The target was flagellar protein FliS from Stappiaceae.

Target sequence: MFEVLVEIVVDGGHGVRAYDACARAARVRIASEPENAAALTLIMYAAQGIVEAYDDQPLPVDGADALLENFRTMVRMLSEAYETGSIEAKLAAVNAFSVRLAKVAKNEL

Starting nanobody, numbered sequentially along the chain: QVQLQESGGGLVQAGGSLRLSCAASGSDFSLLDMGWYRQAPGKEREFVAGIFFGGSTNYADSVKGRFTISRDNAKNTVYLQMNSLKPEDTAVYYCAVINPFVSPPQYPSGKGPYYWGQGTQVTVSS

Folding the sequences together gives this model.
């Protein structure tokens, strides 16, 4: 359901521009898929968070694959809930995803 | 708030092994990305190993093949198995919660770990 957004990063070379393209693709789908809007918004924010963390700098070759695999795992959590899950499972996945994103909002040392 | 407590440090001869543990509380551990860092006297704290919530791992070049990071979500614990220890591995080892938007060992300034443990001393003698 949402894994095609991860493939944008895979096909785009795993760099910051690929995550930016992923975020834009998710944003486009929000308007056309209101039933998926919360999940798509979270995926967009996660991809944008990666773009902003590197602030126009290239993503280092070391660690790029691990970051992609982590992003894929996050997206899969939402996809599984939305493909086969109850309303309760969808809410749980949205909440778990949101908790991971909220850690960035704390002041970092 | 996340609380992290390291254990398992000590004195060991070169070539020996140690296993560090880090118990986490105060948050859903299964959603945390975890790491080990170390600081030798007079040096900056450096990345050692990381494990994302989905199980994907990453290591500093200096420890690849010798150290293994793992997690047990049922016990809210992350481990560092340290084999073939060298005197240069002597440091205080810290458990940490990693920023999910970056992948150690390399990350932008200010995007380091969110939470730190108290540290555990590892001393490797010749």
């Amino acid at each position: 359901m949402f894994e095609v957004l991860v493939e944008i990063v895979v096909d785009g070379g795993h760099g910051v521009r690929a995550y930016d393209a992923c975020a834009r693709a998710a944003r486009v789908r929000i308007a056309s898929e209101p039933e998926n809007a919360a999940a798509l918004t979270l995926i967009m924010y996660a991809a944008q968070g990666i773009v902003e963390a590197y602030d126009d700098q290239p993503l280092p070759v070391d660690g790029a694959d691990a970051l992609l695999e982590n992003f894929r795992t996050m997206v899969r959590m939402l996809s599984e809930a939305y493909e086969t899950g109850s309303i309760e499972a969808k809410l749980a996945a949205v909440n778990a995803f949101s908790v991971r994103l909220a850690k960035v909002a704390k002041n970092e040392l | 708030q996340v609380q992290l407590q390291e254990s398992g440090g000590g004195l060991v001869q070169a070539g020996g092994s140690l296993r560090l543990s880090c118990a986490a509380s105060g948050s859903d551990f299964s959603l945390l990305d975890m790491g080990w860092y170390r600081q030798a006297p007079g040096k900056e704290r450096e990345f050692v190993a990381g494990i994302f919530f989905g199980g994907s791992t990453n290591y500093a070049d200096s420890v690849k093949g010798r150290f293994t990071i793992s997690r047990d979500n049922a016990k809210n614990t992350v481990y560092l198995q340290m084999n073939s220890l060298k005197p240069e591995d002597t440091a205080v080892y810290y458990c940490a919660v990693i920023n999910p938007f970056v992948s150690p060992p390399q990350y932008p300034s200010g995007k380091g770990p969110y939470y730190w443990g108290q540290g555990t001393q590892v001393t490797v003698s010749s």

All structures and binding outcomes here were computed, and none was checked by experiment.

## Trial 1

The starting design, the first baseline, received S56N and Y114F. S56 had grazed target A66 and E69, while Y114 had rested on target K103 and V104, hydrogen-bonding to the latter's backbone. Predicted binding stayed about level, and neither edit was kept. F114 retained only the V104 packing, but binder D33 gained a hydrogen bond to target N70, perhaps offsetting the loss.

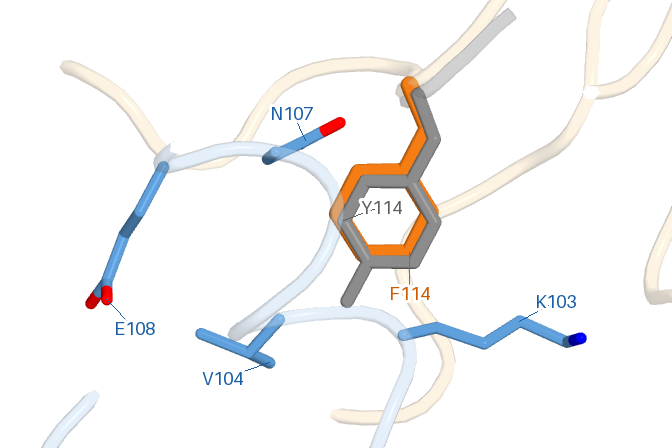
Y114F beside target K103 and V104, with the old side chain gray, the new one orange and target residues blue. These views use one predicted model apiece and draw its polar contacts as dashes; the discussion ignores those that don't recur across predictions.

## Trial 2

P108V, P113T and Y114L altered CDR3. P108 had lain against target A53 and Y54, and Y114 against K103 and V104; P113 had no regular partner. The modelled interface deteriorated sharply, leaving no reliable placement. Removing the prolines may have loosened the loop.

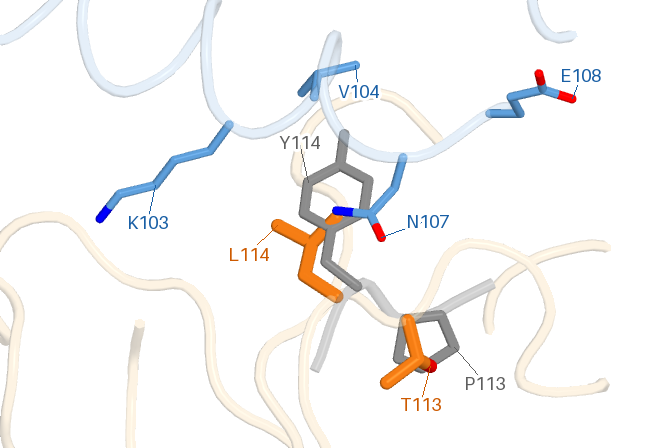
Y114L and P113T near target K103, V104 and N107.

## Trial 3

L32D, G54V and S103H spanned all three CDRs. L32 had brushed target K103, G54 had brushed T73, and S103 had hydrogen-bonded to Y54 and G63. This was a better predicted binder and became the baseline.

D32 formed a salt bridge with target K103, and V54 covered target E69, N70 and T73. H103 kept the backbone bond to target Y54 and lay against G63, A66 and L67. Charge pairing and fuller packing both plausibly helped, though their shares could not be separated.

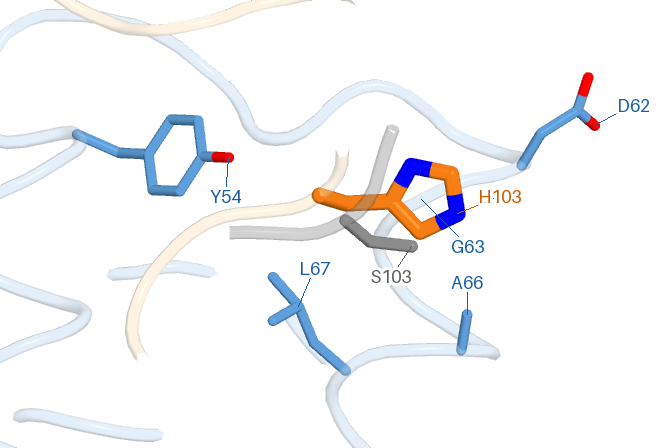
S103H among target Y54, G63, A66 and L67.

## Trial 4

F52L, N99L and G110K came next. F52 had touched target A66 and N70, N99 had touched V104, and G110 had skimmed A105 and E108. The modelled interaction became much weaker. With no dependable complex to inspect, the cause remained unclear.

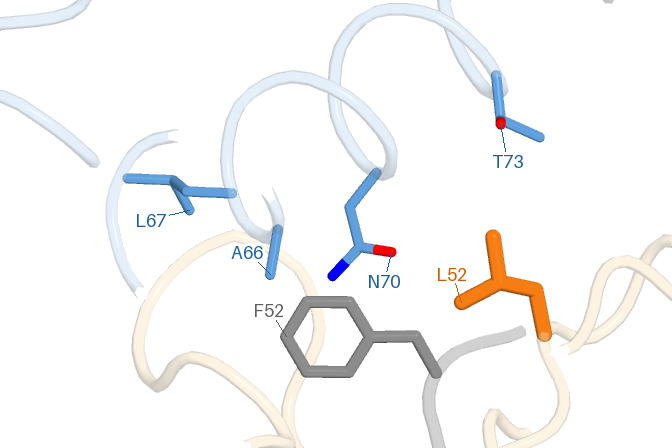
F52L near target A66, L67 and N70.

## Trial 5

P100F replaced a proline seated against target R100, L101 and K103, and G110R a glycine bordering target A105 and E108. The result was a far poorer predicted binder with no settled position. Proline restricts the backbone and glycine permits unusual turns, so either edit could have reshaped CDR3.

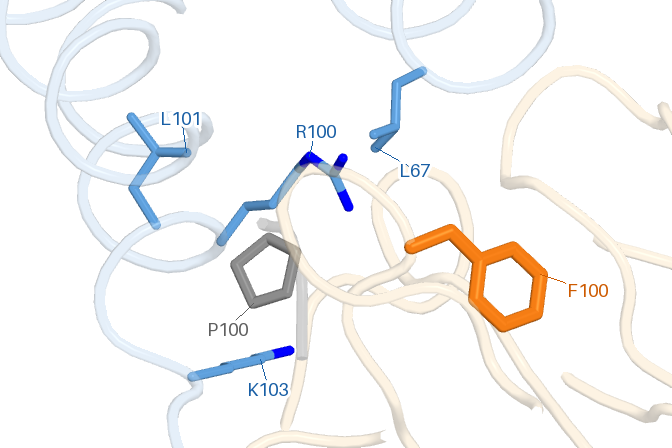
P100F overlaid on the earlier pose, by target R100, L101 and K103.

## Trial 6

V54K, F101W and P113V were combined. V54 had covered target E69, N70 and T73, and P113 had grazed A105. F101 had nestled among target Y45, A46, G49, I50, L101 and V104. The modelled interface deteriorated badly and could not be placed reliably. Tryptophan may have been too bulky for that hydrophobic pocket.

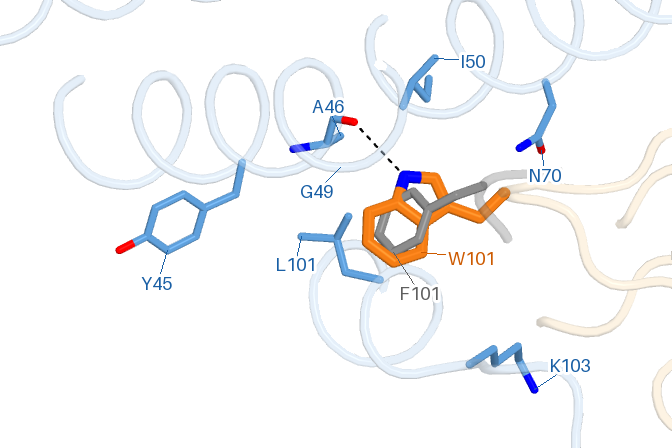
F101W among target Y45, A46, G49, I50 and L101.

## Trial 7

L31I was paired with N99L. L31 had contacted target A96 and F97, its backbone bonding to R100, and N99 had touched target V104. Predicted binding fell steeply, with no trustworthy arrangement. N99L also appeared in trial 4, hinting that the polar amide mattered, but it was never tested alone.

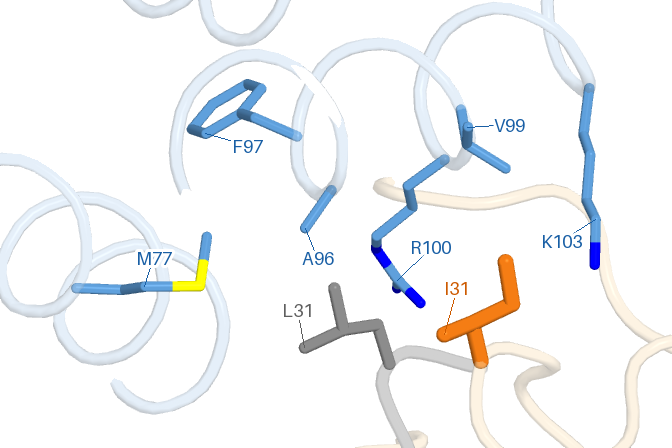
L31I near target A96, F97 and R100.

## Trial 8

P100F returned with Y115E. P100 had sat against target R100, L101 and K103, whereas Y115 had scarcely reached K106. The modelled interaction was much weaker and its geometry uncertain. Together with trial 5, this cast suspicion on losing the proline.

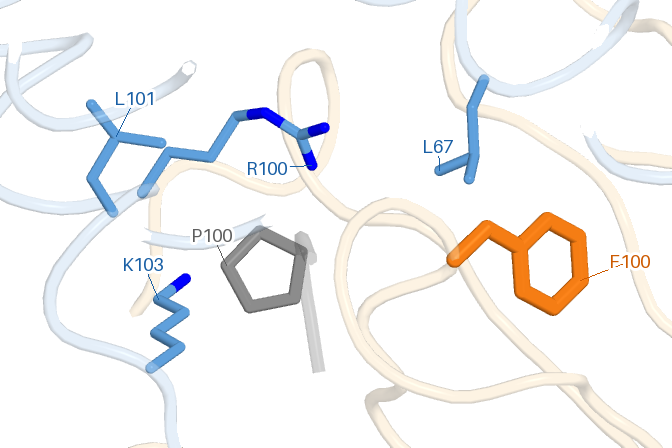
P100F superimposed on the earlier pose, near target L67, R100 and L101.

## Trial 9

F53W and F101W enlarged two aromatics. F53 had leaned on target N70, T73 and R100, and F101 had filled the pocket around target G49 and I50. The variant was a much poorer predicted binder, lacking a convincing placement. Crowding at either site was a plausible cause.

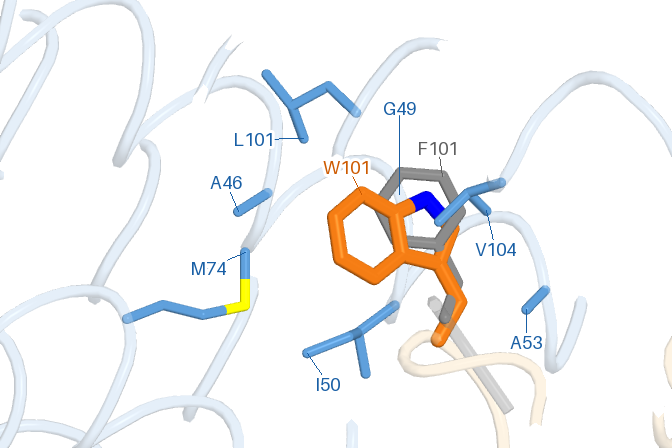
F101W beside target G49, I50, L101 and V104.

## Trial 10

D32L removed the salt bridge to target K103, and V54D replaced the valine lying on target E69, N70 and T73. The modelled interface worsened greatly. No reliable contacts emerged, but an aspartate beside target E69 could have been repelled.

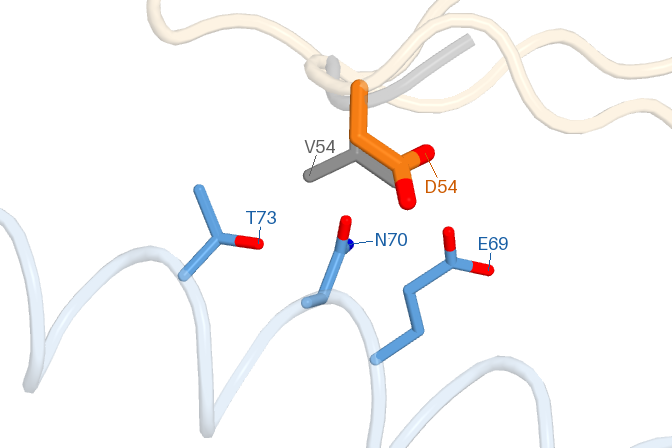
V54D overlaid on the earlier pose, by target E69, N70 and T73.

## Trial 11

D32E lengthened the acid paired with target K103. K111D reversed the charge of a residue that had touched target A53 and bonded through its backbone to E108. The modelled interaction got far weaker, with no settled complex. Since D32E preserved its charge, repulsion between binder D111 and target E108 seemed the likelier cause.

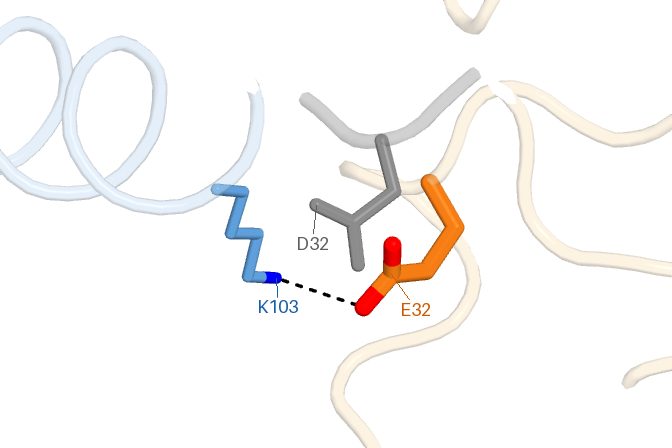
D32E beside target K103.

## Trial 12

D32L and F52T replaced the salt-bridge partner of target K103 and the ring resting on target A66 and N70. Predicted binding was essentially unchanged, so the baseline stood. L32 only grazed target R100, and T52 only grazed N70, but binder L31 and F53 gained packing on target R100 and F97, respectively. That may have compensated; neither the bridge nor the ring appeared indispensable.

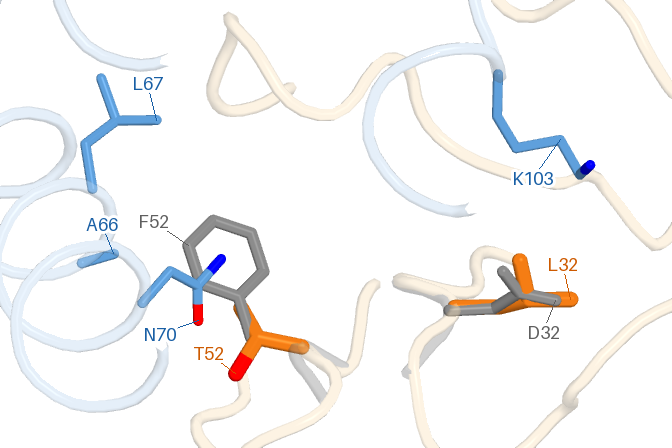
F52T and D32L with target A66, N70 and K103.

## Trial 13

F53K was tried with K111H. F53 had contacted target N70, T73 and R100, and K111 had contacted A53 and E108. A far poorer predicted binder resulted, its placement unresolved. Trading a ring for a positive charge near target R100 was one possible explanation.

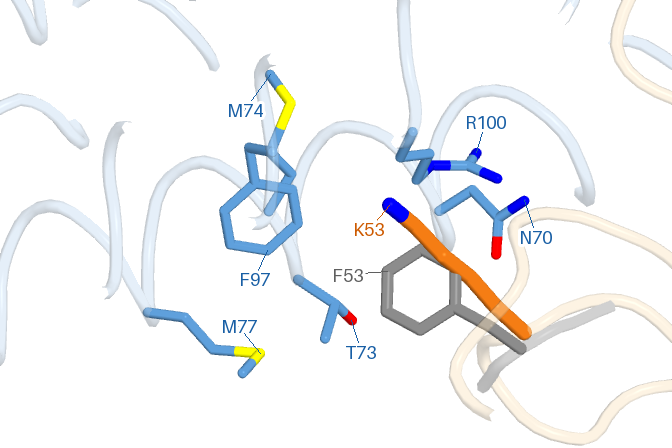
F53K laid onto the earlier pose, among target N70, T73 and R100.

## Trial 14

P100D, G112L and Y115S all fell in CDR3. P100 had pressed on target R100, L101 and K103; G112 had skimmed A105 and E108, and Y115 had skimmed K106. The modelled interface deteriorated severely, giving no dependable structure. Despite the basic target residues nearby, an acid may have been no substitute for proline's shape.

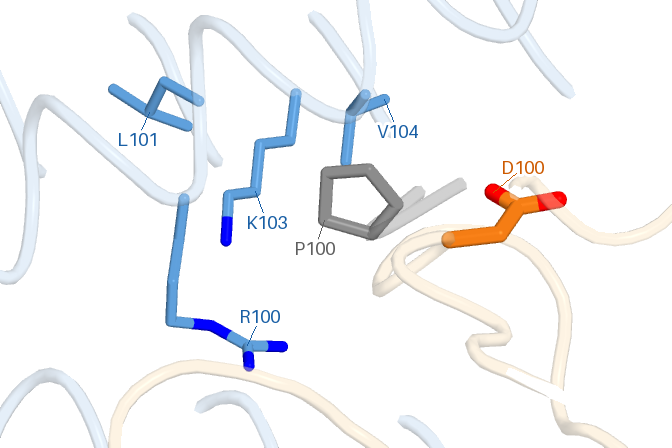
P100D near target R100, L101 and K103.

## Trial 15

P100D was then paired with H103W. P100 had met target R100, L101 and K103, while H103 had bonded to Y54 and touched G63, A66 and L67. The modelled interaction weakened drastically, with no credible placement. Every replacement of binder P100 had accompanied a large loss, although tryptophan's bulk could also have contributed here.

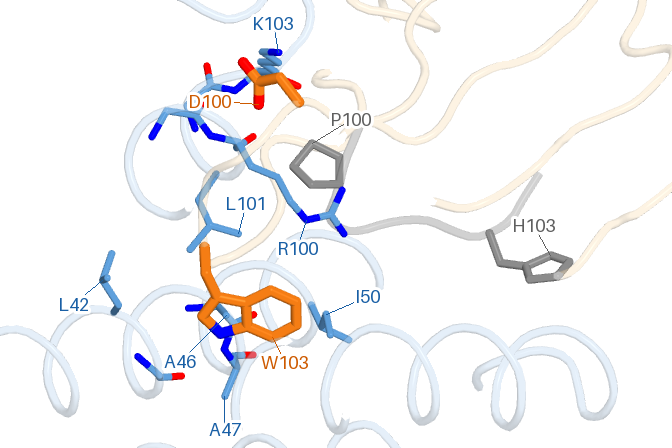
H103W and P100D overlaid on the earlier pose, with target A46, I50, R100 and L101.

## Trial 16

D28T changed a residue at the fringe of target A96, and H103V the histidine lying on target G63, A66 and L67. The modelled interface improved, and both edits entered the baseline.

T28 rested on target V99 and hydrogen-bonded to K103. V103 kept the backbone bond to target Y54 and the packing on G63 and L67. Threonine's methyl and hydroxyl probably suited its mixed nonpolar and charged patch, while a compact side chain seemed sufficient at binder position 103.

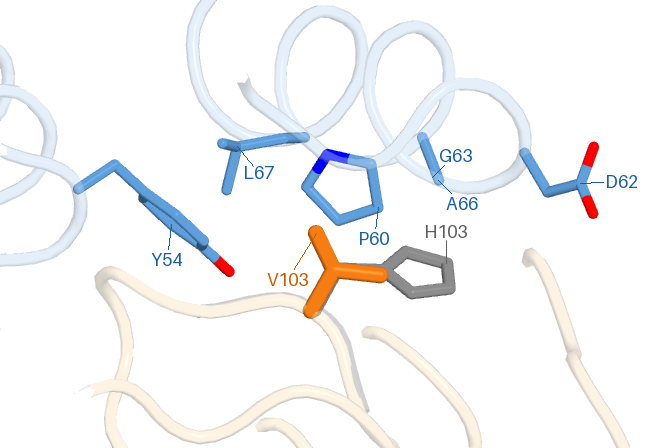
H103V among target Y54, G63 and L67.

## Trial 17

L31W, G112N and Y114F followed. L31 had engaged target A96, F97 and R100, and Y114 had touched K103 and V104; G112 had no consistent contact. Predicted binding dropped heavily, and the complex was poorly defined. Y114F had been tolerated in trial 1, which pointed toward the bulky tryptophan or the lost glycine.

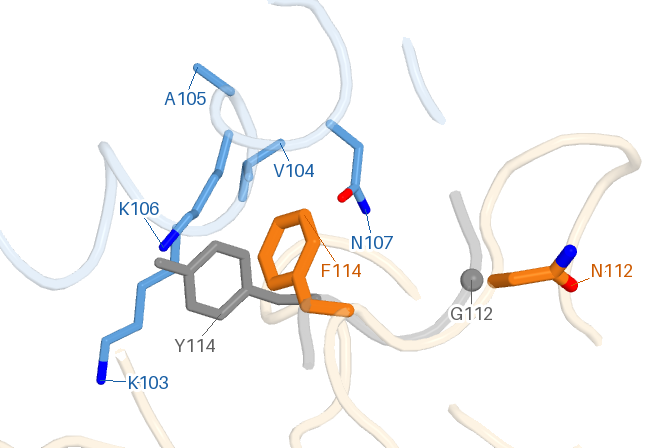
Y114F and G112N near target K103, V104 and A105.

## Trial 18

F52Q replaced the ring on target A66 and N70, and Q106L the glutamine on target P60. The modelled interaction got stronger, making this the baseline.

Q52 preserved the packing and added hydrogen bonds to target N70 and the A66 backbone. L106 lay on target P60 and bonded through its backbone to Y54, while binder S56 gained a hydrogen bond to target E69. An amide probably matched the polar helix surface, and leucine the nonpolar proline ring, but neither edit was isolated.

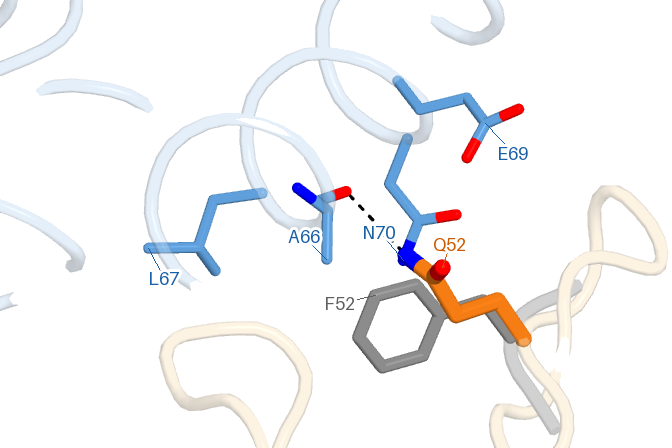
F52Q beside target A66, E69 and N70.

## Trial 19

D32L and V54G restored two starting residues. D32 had paired with target K103, and V54 had covered E69 and T73. This was a much poorer predicted binder and was discarded. L32 merely brushed target R100, and G54 brushed T73. Binder T28 lost its bond to target K103, and L31 its packing on F97 and R100. Since D32L was tolerated in trial 12, losing the valine may have mattered more, though the baselines differed.

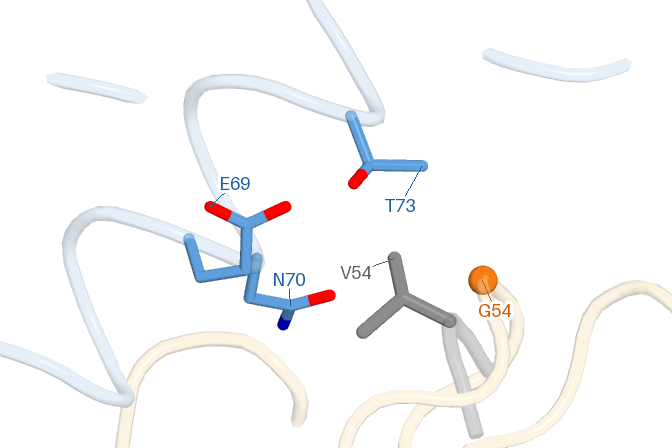
V54G near target E69, N70 and T73.

## The resulting design

The best design came from trial 18 and was a far better predicted binder than the start, with a confidently modelled interface. It carried D28T, L32D, F52Q, G54V, S103V and Q106L.

Final sequence: QVQLQESGGGLVQAGGSLRLSCAASGSTFSLDDMGWYRQAPGKEREFVAGIQFVGSTNYADSVKGRFTISRDNAKNTVYLQMNSLKPEDTAVYYCAVINPFVVPPLYPSGKGPYYWGQGTQVTVSS

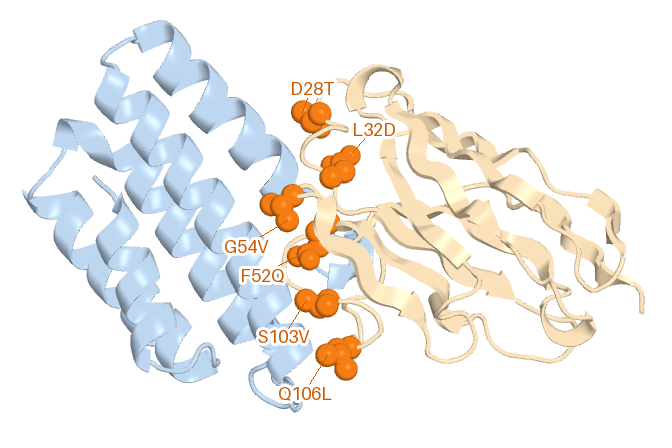
The whole final complex, with the target pale blue, the binder pale orange and side chains that differ from the start as orange spheres.

## What the predictions favored

The predictions favored a largely hydrophobic CDR3. Binder F101 filled the pocket around target G49, I50 and L101, with P100 beside it. Binder V102, V103, L106 and P108 gathered around target Y54, with the backbones of V103 and L106 hydrogen-bonding to it.

In CDR1, they favored leucine at 31 against target A96 and F97, plus polar partners for the target's basic residues: T28 and D32 for K103, and D33 for R100. In CDR2, they favored a hydrogen-bonding glutamine at 52, phenylalanine at 53 and a small hydrophobic residue at 54, along the target helix from A66 to T73.

Large predicted losses accompanied replacing binder P100, putting tryptophan at 101 or leucine at 99, placing charges at 53 or 54, and removing K111. These edits always came with others, so the case for avoiding any single one remained an inference.